Interviewer: The target is a PITH domain-containing protein from Symbiodiniaceae.

Target sequence: MAGTVAPLDEFVEKAQLECLNEDKANPVANILDPSPDTFLSSDENVDHQLLLKVQFRVPVKLQSIRILGEEDETAPQSVKLFLDKVNMGFEDAEEEAVQELALTPANVGGEPVLLRFVKFQNVSSLQLFFQDNCGAPVTRIKRIEFLGQPASSMDMKDWKPVKG

Starting minibinder sequence: SRYHFDTIEEAEEVIDVLREQVDRMIAEGASPREFYAKLAELRDVLAAVEALPPSERQSAAMRRVNWQMMLIEHALSQ

Predicted starting complex, target first:
Amino acid sequence: MAGTVAPLDEFVEKAQLECLNEDKANPVANILDPSPDTFLSSDENVDHQLLLKVQFRVPVKLQSIRILGEEDETAPQSVKLFLDKVNMGFEDAEEEAVQELALTPANVGGEPVLLRFVKFQNVSSLQLFFQDNCGAPVTRIKRIEFLGQPASSMDMKDWKPVKG
Amino acid sequence: SRYHFDTIEEAEEVIDVLREQVDRMIAEGASPREFYAKLAELRDVLAAVEALPPSERQSAAMRRVNWQMMLIEHALSQ
Repeated sequence: MAGTVAPLDEFVEKAQLECLNEDKANPVANILDPSPDTFLSSDENVDHQLLLKVQFRVPVKLQSIRILGEEDETAPQSVKLFLDKVNMGFEDAEEEAVQELALTPANVGGEPVLLRFVKFQNVSSLQLFFQDNCGAPVTRIKRIEFLGQPASSMDMKDWKPVKG
Repeated sequence: SRYHFDTIEEAEEVIDVLREQVDRMIAEGASPREFYAKLAELRDVLAAVEALPPSERQSAAMRRVNWQMMLIEHALSQ
């Protein structure tokens, strides 16, 4: 029984990672690289916003996300989360998010951001719109770690029958 | 301390100077009293930046000031 919250790296479809407005020299694959010297960057010739699309090979229950950056103005601050919008573009980012994150220096340093767990029970794909950073012309993200468990391993004692 | 900016360039210059002061205060372990005084100064700067005409540069400047205040608050919590 795998009912504990753990890194979901093995469930991320790495070949399907996509990021709009990435700098090709510092691409989205870097968010999964534990190296302290790598990062995903926005395109300095366009703007600071990034739209990251993540696919999971099985549905997951997302409990929290670590979003690691430098403790400087390139750090992400405002992040909008969307679910299962696999063909999303920037024009869709104006829609109401499932959750909005306001990152602190502790979060940027690696402290996980808790999600509104009831809304993230069965996630097949996640879209992260990095709307604003801490004031720099580019956004840099060193790593993203998804924490939770596969949805199919849910402990039945956590389920209650819905009866009116 | 009361701040007033006629241009976004003026605000950006002041914010740059303040950031260097904040970095130094954190590195050198400034006292809570010193940090609270800097927070009050940063709040005055934030209000002065907010008074500038709306623009992306004005929005970014406000976020830079807010980030400096968050860094101080983080340092105080350590």

Designer: All structures and binding effects discussed here are computed predictions, not measurements.

Interviewer: What does Arg19His/Arg63Asn do to the starting binder?

Designer: It is predicted to impair binding severely. Arg19, in the binder's first helix, forms a salt bridge with target Glu73. Arg63, in the third, forms one with target Asp132 and hydrogen-bonds to Asn133, including its backbone. The variant has no reliable docked structure, probably because shorter, largely uncharged side chains cannot pair with these acids as arginine does. The starting design remains the reference.

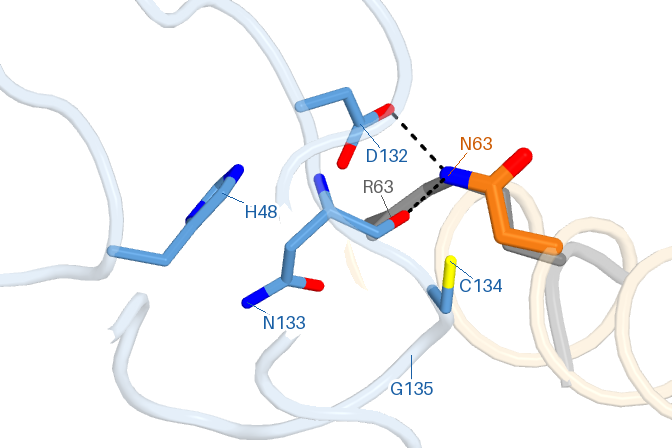
Arg63Asn near target Asp132 and Asn133, with the old side chain gray, the new one orange and target residues blue. These views use one predicted model apiece and draw its polar contacts as dashes; the text follows the consensus of the predictions, so the two can differ.

Interviewer: And Arg64Glu/Trp67Phe?

Designer: The predicted effect is strongly negative, and no convincing complex emerges. Both sit in the third helix, where Arg64 rests against target Gly135 and Trp67 spans target Glu71, Asp72, Glu73, Pro105 and Cys134. Phenylalanine offers a smaller ring, and glutamate brings negative charge toward an acidic surface. Either could be responsible.

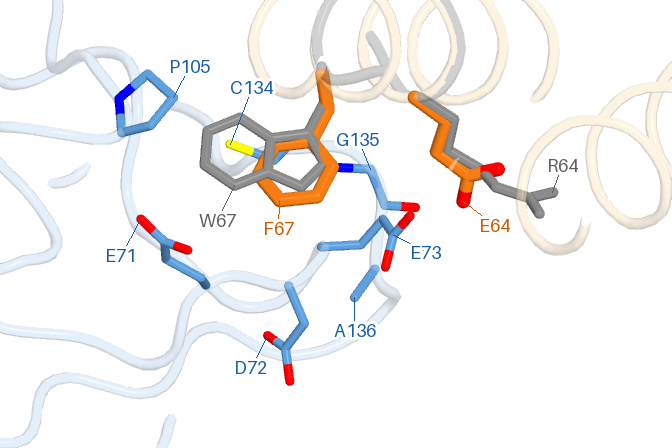
Arg64Glu/Trp67Phe overlaid on the reference pose, near target Glu73, Pro105 and Gly135.

Interviewer: What about Arg19Gln/Arg63Gln?

Designer: That pair is predicted to destabilize the complex greatly, leaving the binder's placement uncertain. Glutamine is fairly long and can hydrogen-bond, but cannot form salt bridges with target Glu73 and Asp132. Polarity alone seems insufficient in at least one of these positions.

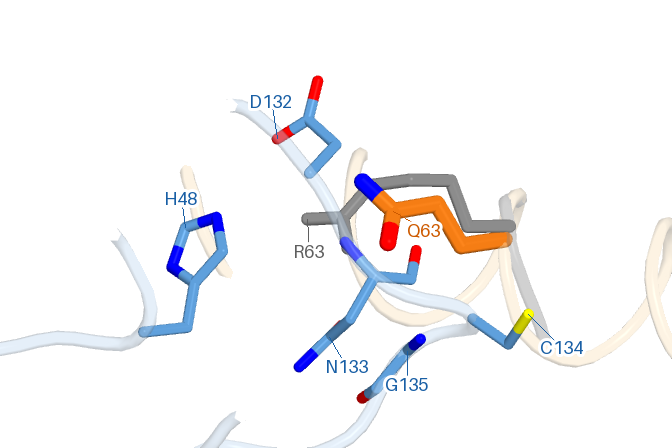
Arg63Gln overlaid on the reference pose, near target Asp132 and Asn133.

Interviewer: How does Ala60Ser/Trp67Phe/Met70Gln/His74Val fare?

Designer: It is predicted to be highly deleterious. In the reference, binder Ala60 touches target Gly135, Met70 lies against Thr104 and Pro105, and His74 against Pro105 and Ala106. Along with shrinking Trp67, these substitutions make that face of the third helix smaller or more polar. No dependable binding mode remains, perhaps because it covers the proline less well, though the effects cannot be separated.

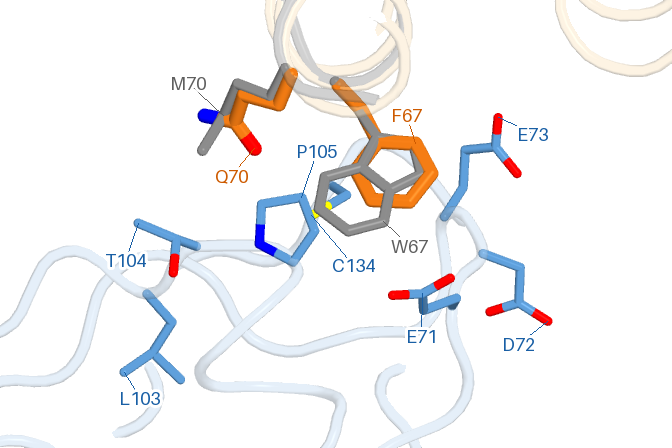
Trp67Phe/Met70Gln overlaid on the reference pose, near target Glu71, Thr104 and Pro105.

Interviewer: What happens with Asp23Arg/Glu56Lys?

Designer: The predicted effect is strongly positive, and this becomes the reference. Binder position 23, in the first helix, has no lasting target contact before or after. Glu56, in the third, grazes target His48, while Lys56 makes no stable contact. Elsewhere, binder Arg19 now packs against target Glu73, and binder Leu71 against target Glu71. Swapping acids for bases may suit this acidic site through longer-range attraction, but neither substitution can take the credit alone.

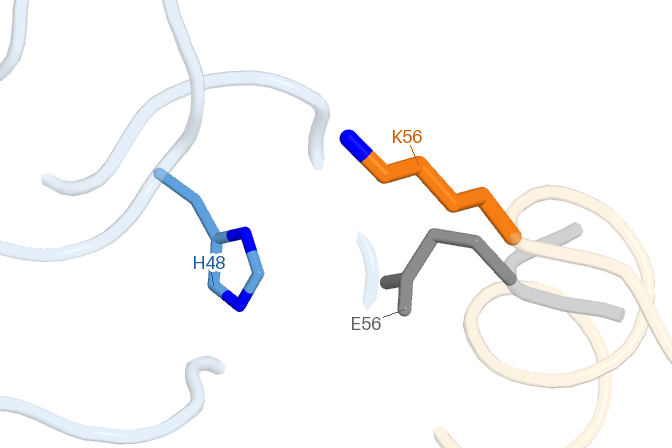
Glu56Lys with target His48.

Interviewer: Where does Arg19Val/Leu71Gly lead?

Designer: To a large predicted impairment of binding, with no trustworthy docking. Valine cannot reproduce Arg19's salt bridge with target Glu73. Glycine removes the side chain that lies against target Glu71 and Pro105, and may also loosen the third helix.

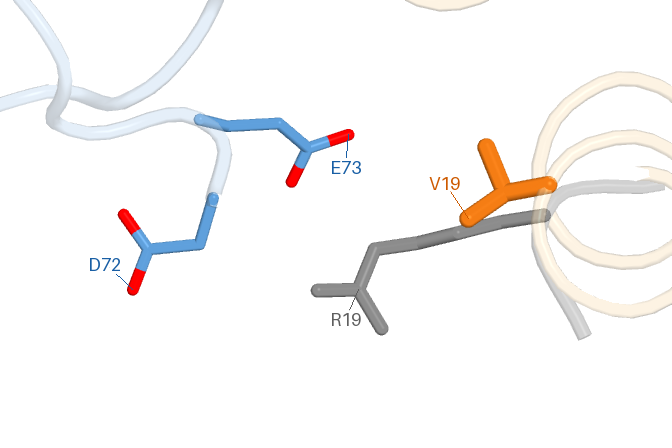
Arg19Val near target Asp72 and Glu73.

Interviewer: And Arg19Ser/Glu20Ala/Met25Leu/Met62Arg?

Designer: This step is predicted to be deleterious, though less drastically. Ser19 only brushes target Glu73, and binder Arg64 takes up a salt bridge with that residue. Binder positions 20 and 25 in the first helix, and 62 in the third, have no persistent target contacts either way. Losing Arg19 is the likeliest cost, although the complex can still be modelled without it.

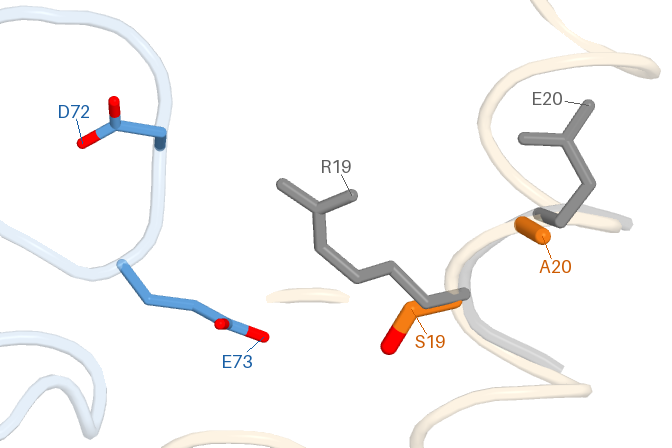
Arg19Ser/Glu20Ala near target Asp72 and Glu73.

Interviewer: What comes of Gln21Glu/Arg33Glu?

Designer: It is predicted to improve binding, so both substitutions carry into a new reference. These positions, in the binder's first and second helices, make no regular contact with the target before or after, so contacts do not explain the gain. The binder also becomes more negative, which argues against a simple rule that more positive charge is always better.

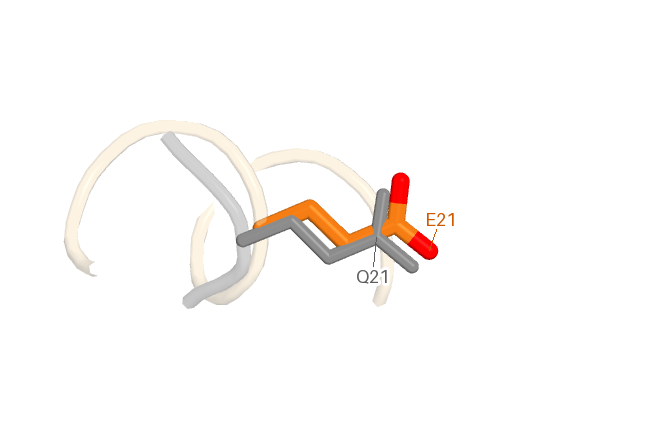
Gln21Glu, with no target residue close enough to be drawn.

Interviewer: How about Arg63His/Arg64Leu?

Designer: The predicted effect is very negative, with the binder's position unresolved. Both arginines lie against target Gly135, and Arg63 also bonds to Asp132 and Asn133. Histidine probably lacks the reach and charge for that role, while leucine removes another positive charge near the target's acids.

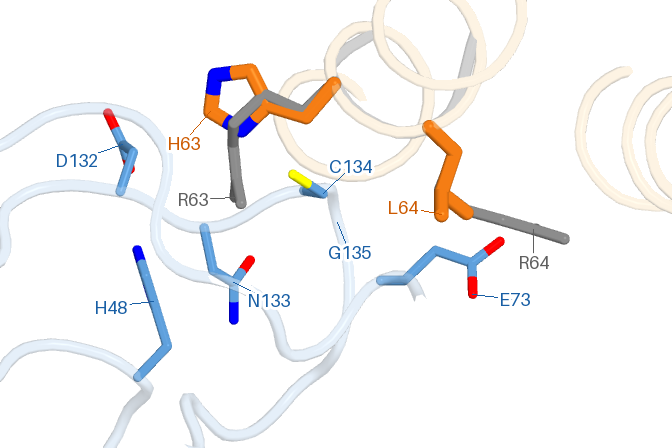
Arg63His/Arg64Leu overlaid on the reference pose, near target Asp132, Asn133 and Gly135.

Interviewer: What does Gln68Val/Leu71Ala do?

Designer: It is predicted to destabilize the complex substantially, and yields no credible arrangement. Binder Gln68 only skims target Glu73, so it has little contact to lose, though valine is less suited to a helix. Alanine favors helices but is probably too short to replace Leu71 against target Glu71 and Pro105.

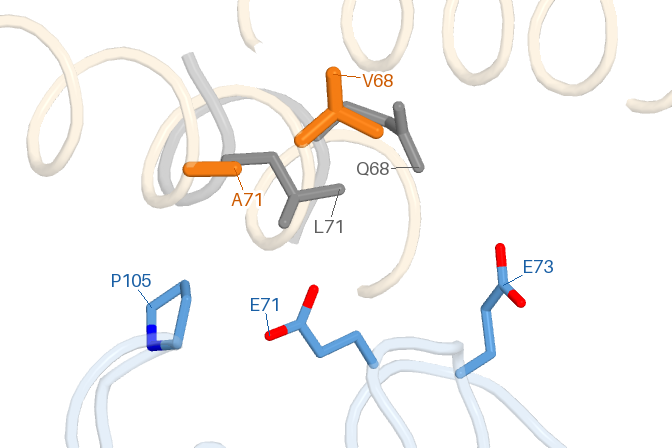
Gln68Val/Leu71Ala near target Glu71, Glu73 and Pro105.

Interviewer: And Ala60Tyr/Gln68Arg?

Designer: That is predicted to impair binding sharply. Binder Ala60 has only a marginal contact with target Gly135 in the reference, whereas Tyr60 hydrogen-bonds to His48 and packs against it, Gly135, Ala136 and Pro137. Binder Arg68 and Arg64 both gain salt bridges with target Glu73. However, Arg63 loses its hydrogen bonds to target Asn133, and Trp67 gives up Glu73 while picking up Thr104. The larger side chains may shift the helix, so that the new contacts come at the expense of more valuable ones.

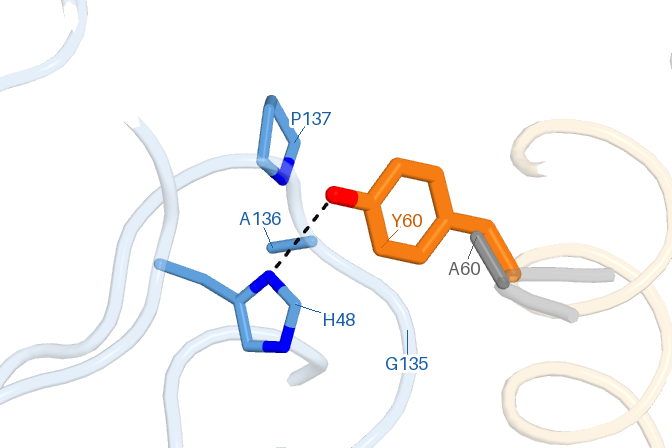
Ala60Tyr beside target His48, Gly135, Ala136 and Pro137.

Interviewer: What is the outcome of Arg63Phe/Leu71Ala?

Designer: A strongly negative predicted effect, without a well-defined complex. Phenylalanine has bulk, but cannot supply the charge or side-chain hydrogen bonds that Arg63 offers target Asp132 and Asn133. Shortening binder Leu71 presumably weakens the packing at target Pro105 as well.

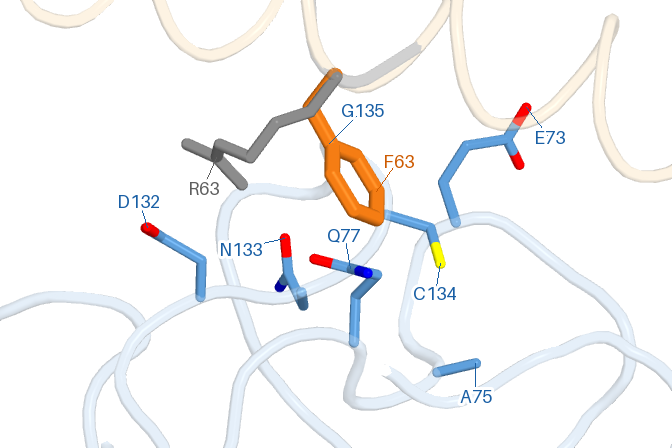
Arg63Phe overlaid on the reference pose, near target Asp132 and Asn133.

Interviewer: How does Arg63Asn/Arg64Trp compare with the reference?

Designer: It is predicted to be markedly deleterious, and the docking is unreliable. Asparagine is likely too short to span target Asp132 and Asn133, and tryptophan may crowd the backbone around Gly135. Neither keeps the positive charge.

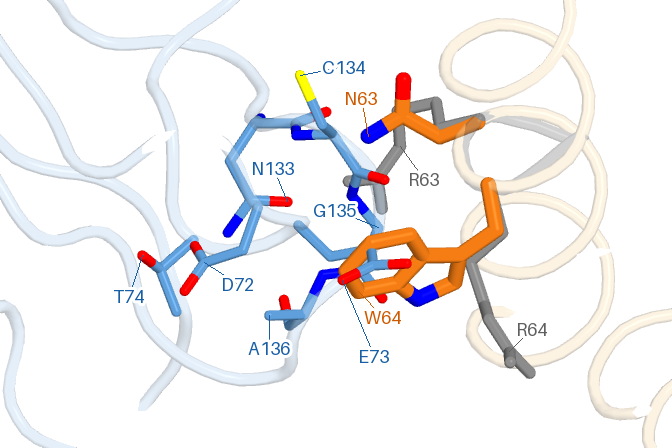
Arg63Asn/Arg64Trp overlaid on the reference pose, near target Glu73, Asn133 and Gly135.

Interviewer: What about Ala60Val/Arg63Tyr/Gln68Ser/Leu71Gln?

Designer: The step is predicted to destabilize the complex severely, with no clear binding mode. Tyr63 cannot form the salt bridge to target Asp132, and Gln71 puts a polar group where leucine meets target Pro105. Those seem likelier causes than altering the light contacts of binder Ala60 with target Gly135 and Gln68 with target Glu73.

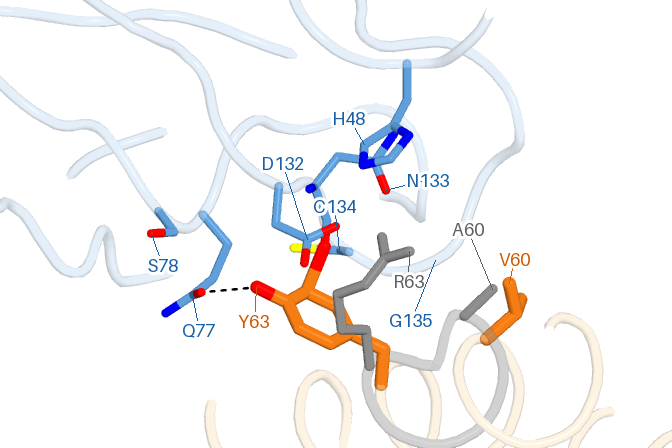
Ala60Val/Arg63Tyr near target His48, Asp132, Asn133 and Gly135.

Interviewer: And Asp6Glu/Glu20Ala/Val45Ala/Gln68His?

Designer: This is predicted to be beneficial and becomes the reference. Binder His68 packs against target Glu73, which glutamine only skims. Binder Arg64 gains a salt bridge to that glutamate, and Arg23 a hydrogen bond to the backbone of target Glu71. Binder positions 6 in a loop, 20 in the first helix and 45 in the second still make no sustained target contact. The histidine ring may fit this acidic loop well without disturbing Arg63 or Trp67, but its contribution is not isolated.

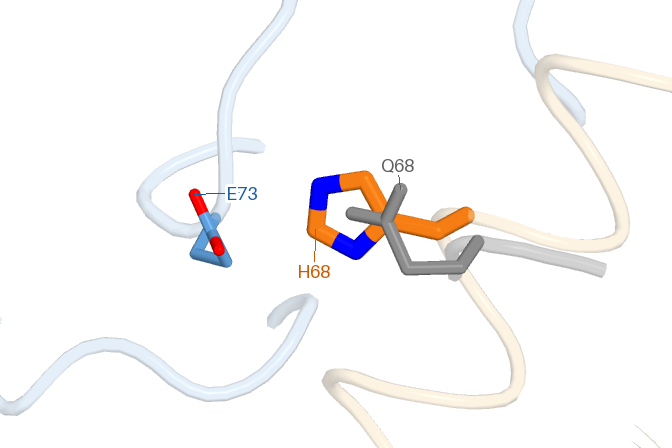
Gln68His beside target Glu73.

Interviewer: Which design comes out best overall?

Designer: That one, carrying Asp6Glu/Glu20Ala/Gln21Glu/Asp23Arg/Arg33Glu/Val45Ala/Glu56Lys/Gln68His. It is predicted to bind far better than the start, with a confidently modelled interface.

Its sequence is: SRYHFETIEEAEEVIDVLRAEVRRMIAEGASPEEFYAKLAELRDALAAVEALPPSKRQSAAMRRVNWHMMLIEHALSQ

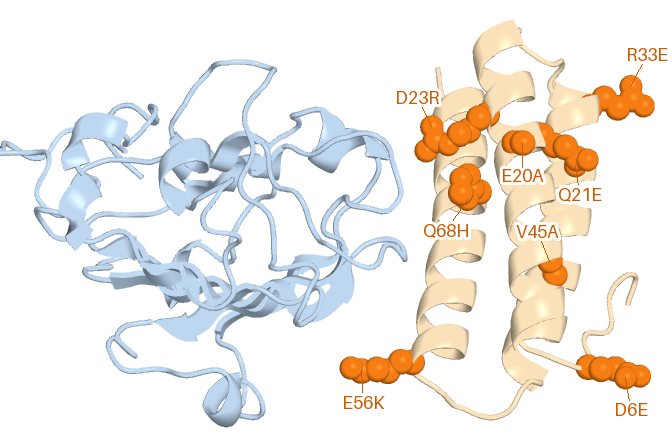
The whole final complex, with the target pale blue, the binder pale orange and side chains that differ from the start as orange spheres.

Interviewer: What does this target want from a binder?

Designer: The predictions favor long, positive side chains facing its acidic loops: binder Arg63 at target Asp132 and Asn133, Arg19 and Arg64 at Glu73, and Arg23 at the backbone of Glu71. They also favor broad packing around target Pro105, from a large aromatic at binder position 67, nonpolar Met70 and Leu71, and the ring of His74. A small residue at binder position 60 suits target Gly135, and histidine at 68 sits well against Glu73.

They disfavor neutralizing the arginines at 19 and 63, shrinking the packing residues or making them polar, and adding bulk that costs Arg63 its hydrogen bonds. Since every step combines substitutions, the role of each position remains an inference, but all the predicted gains keep the main contact residues and come from changes around or away from them.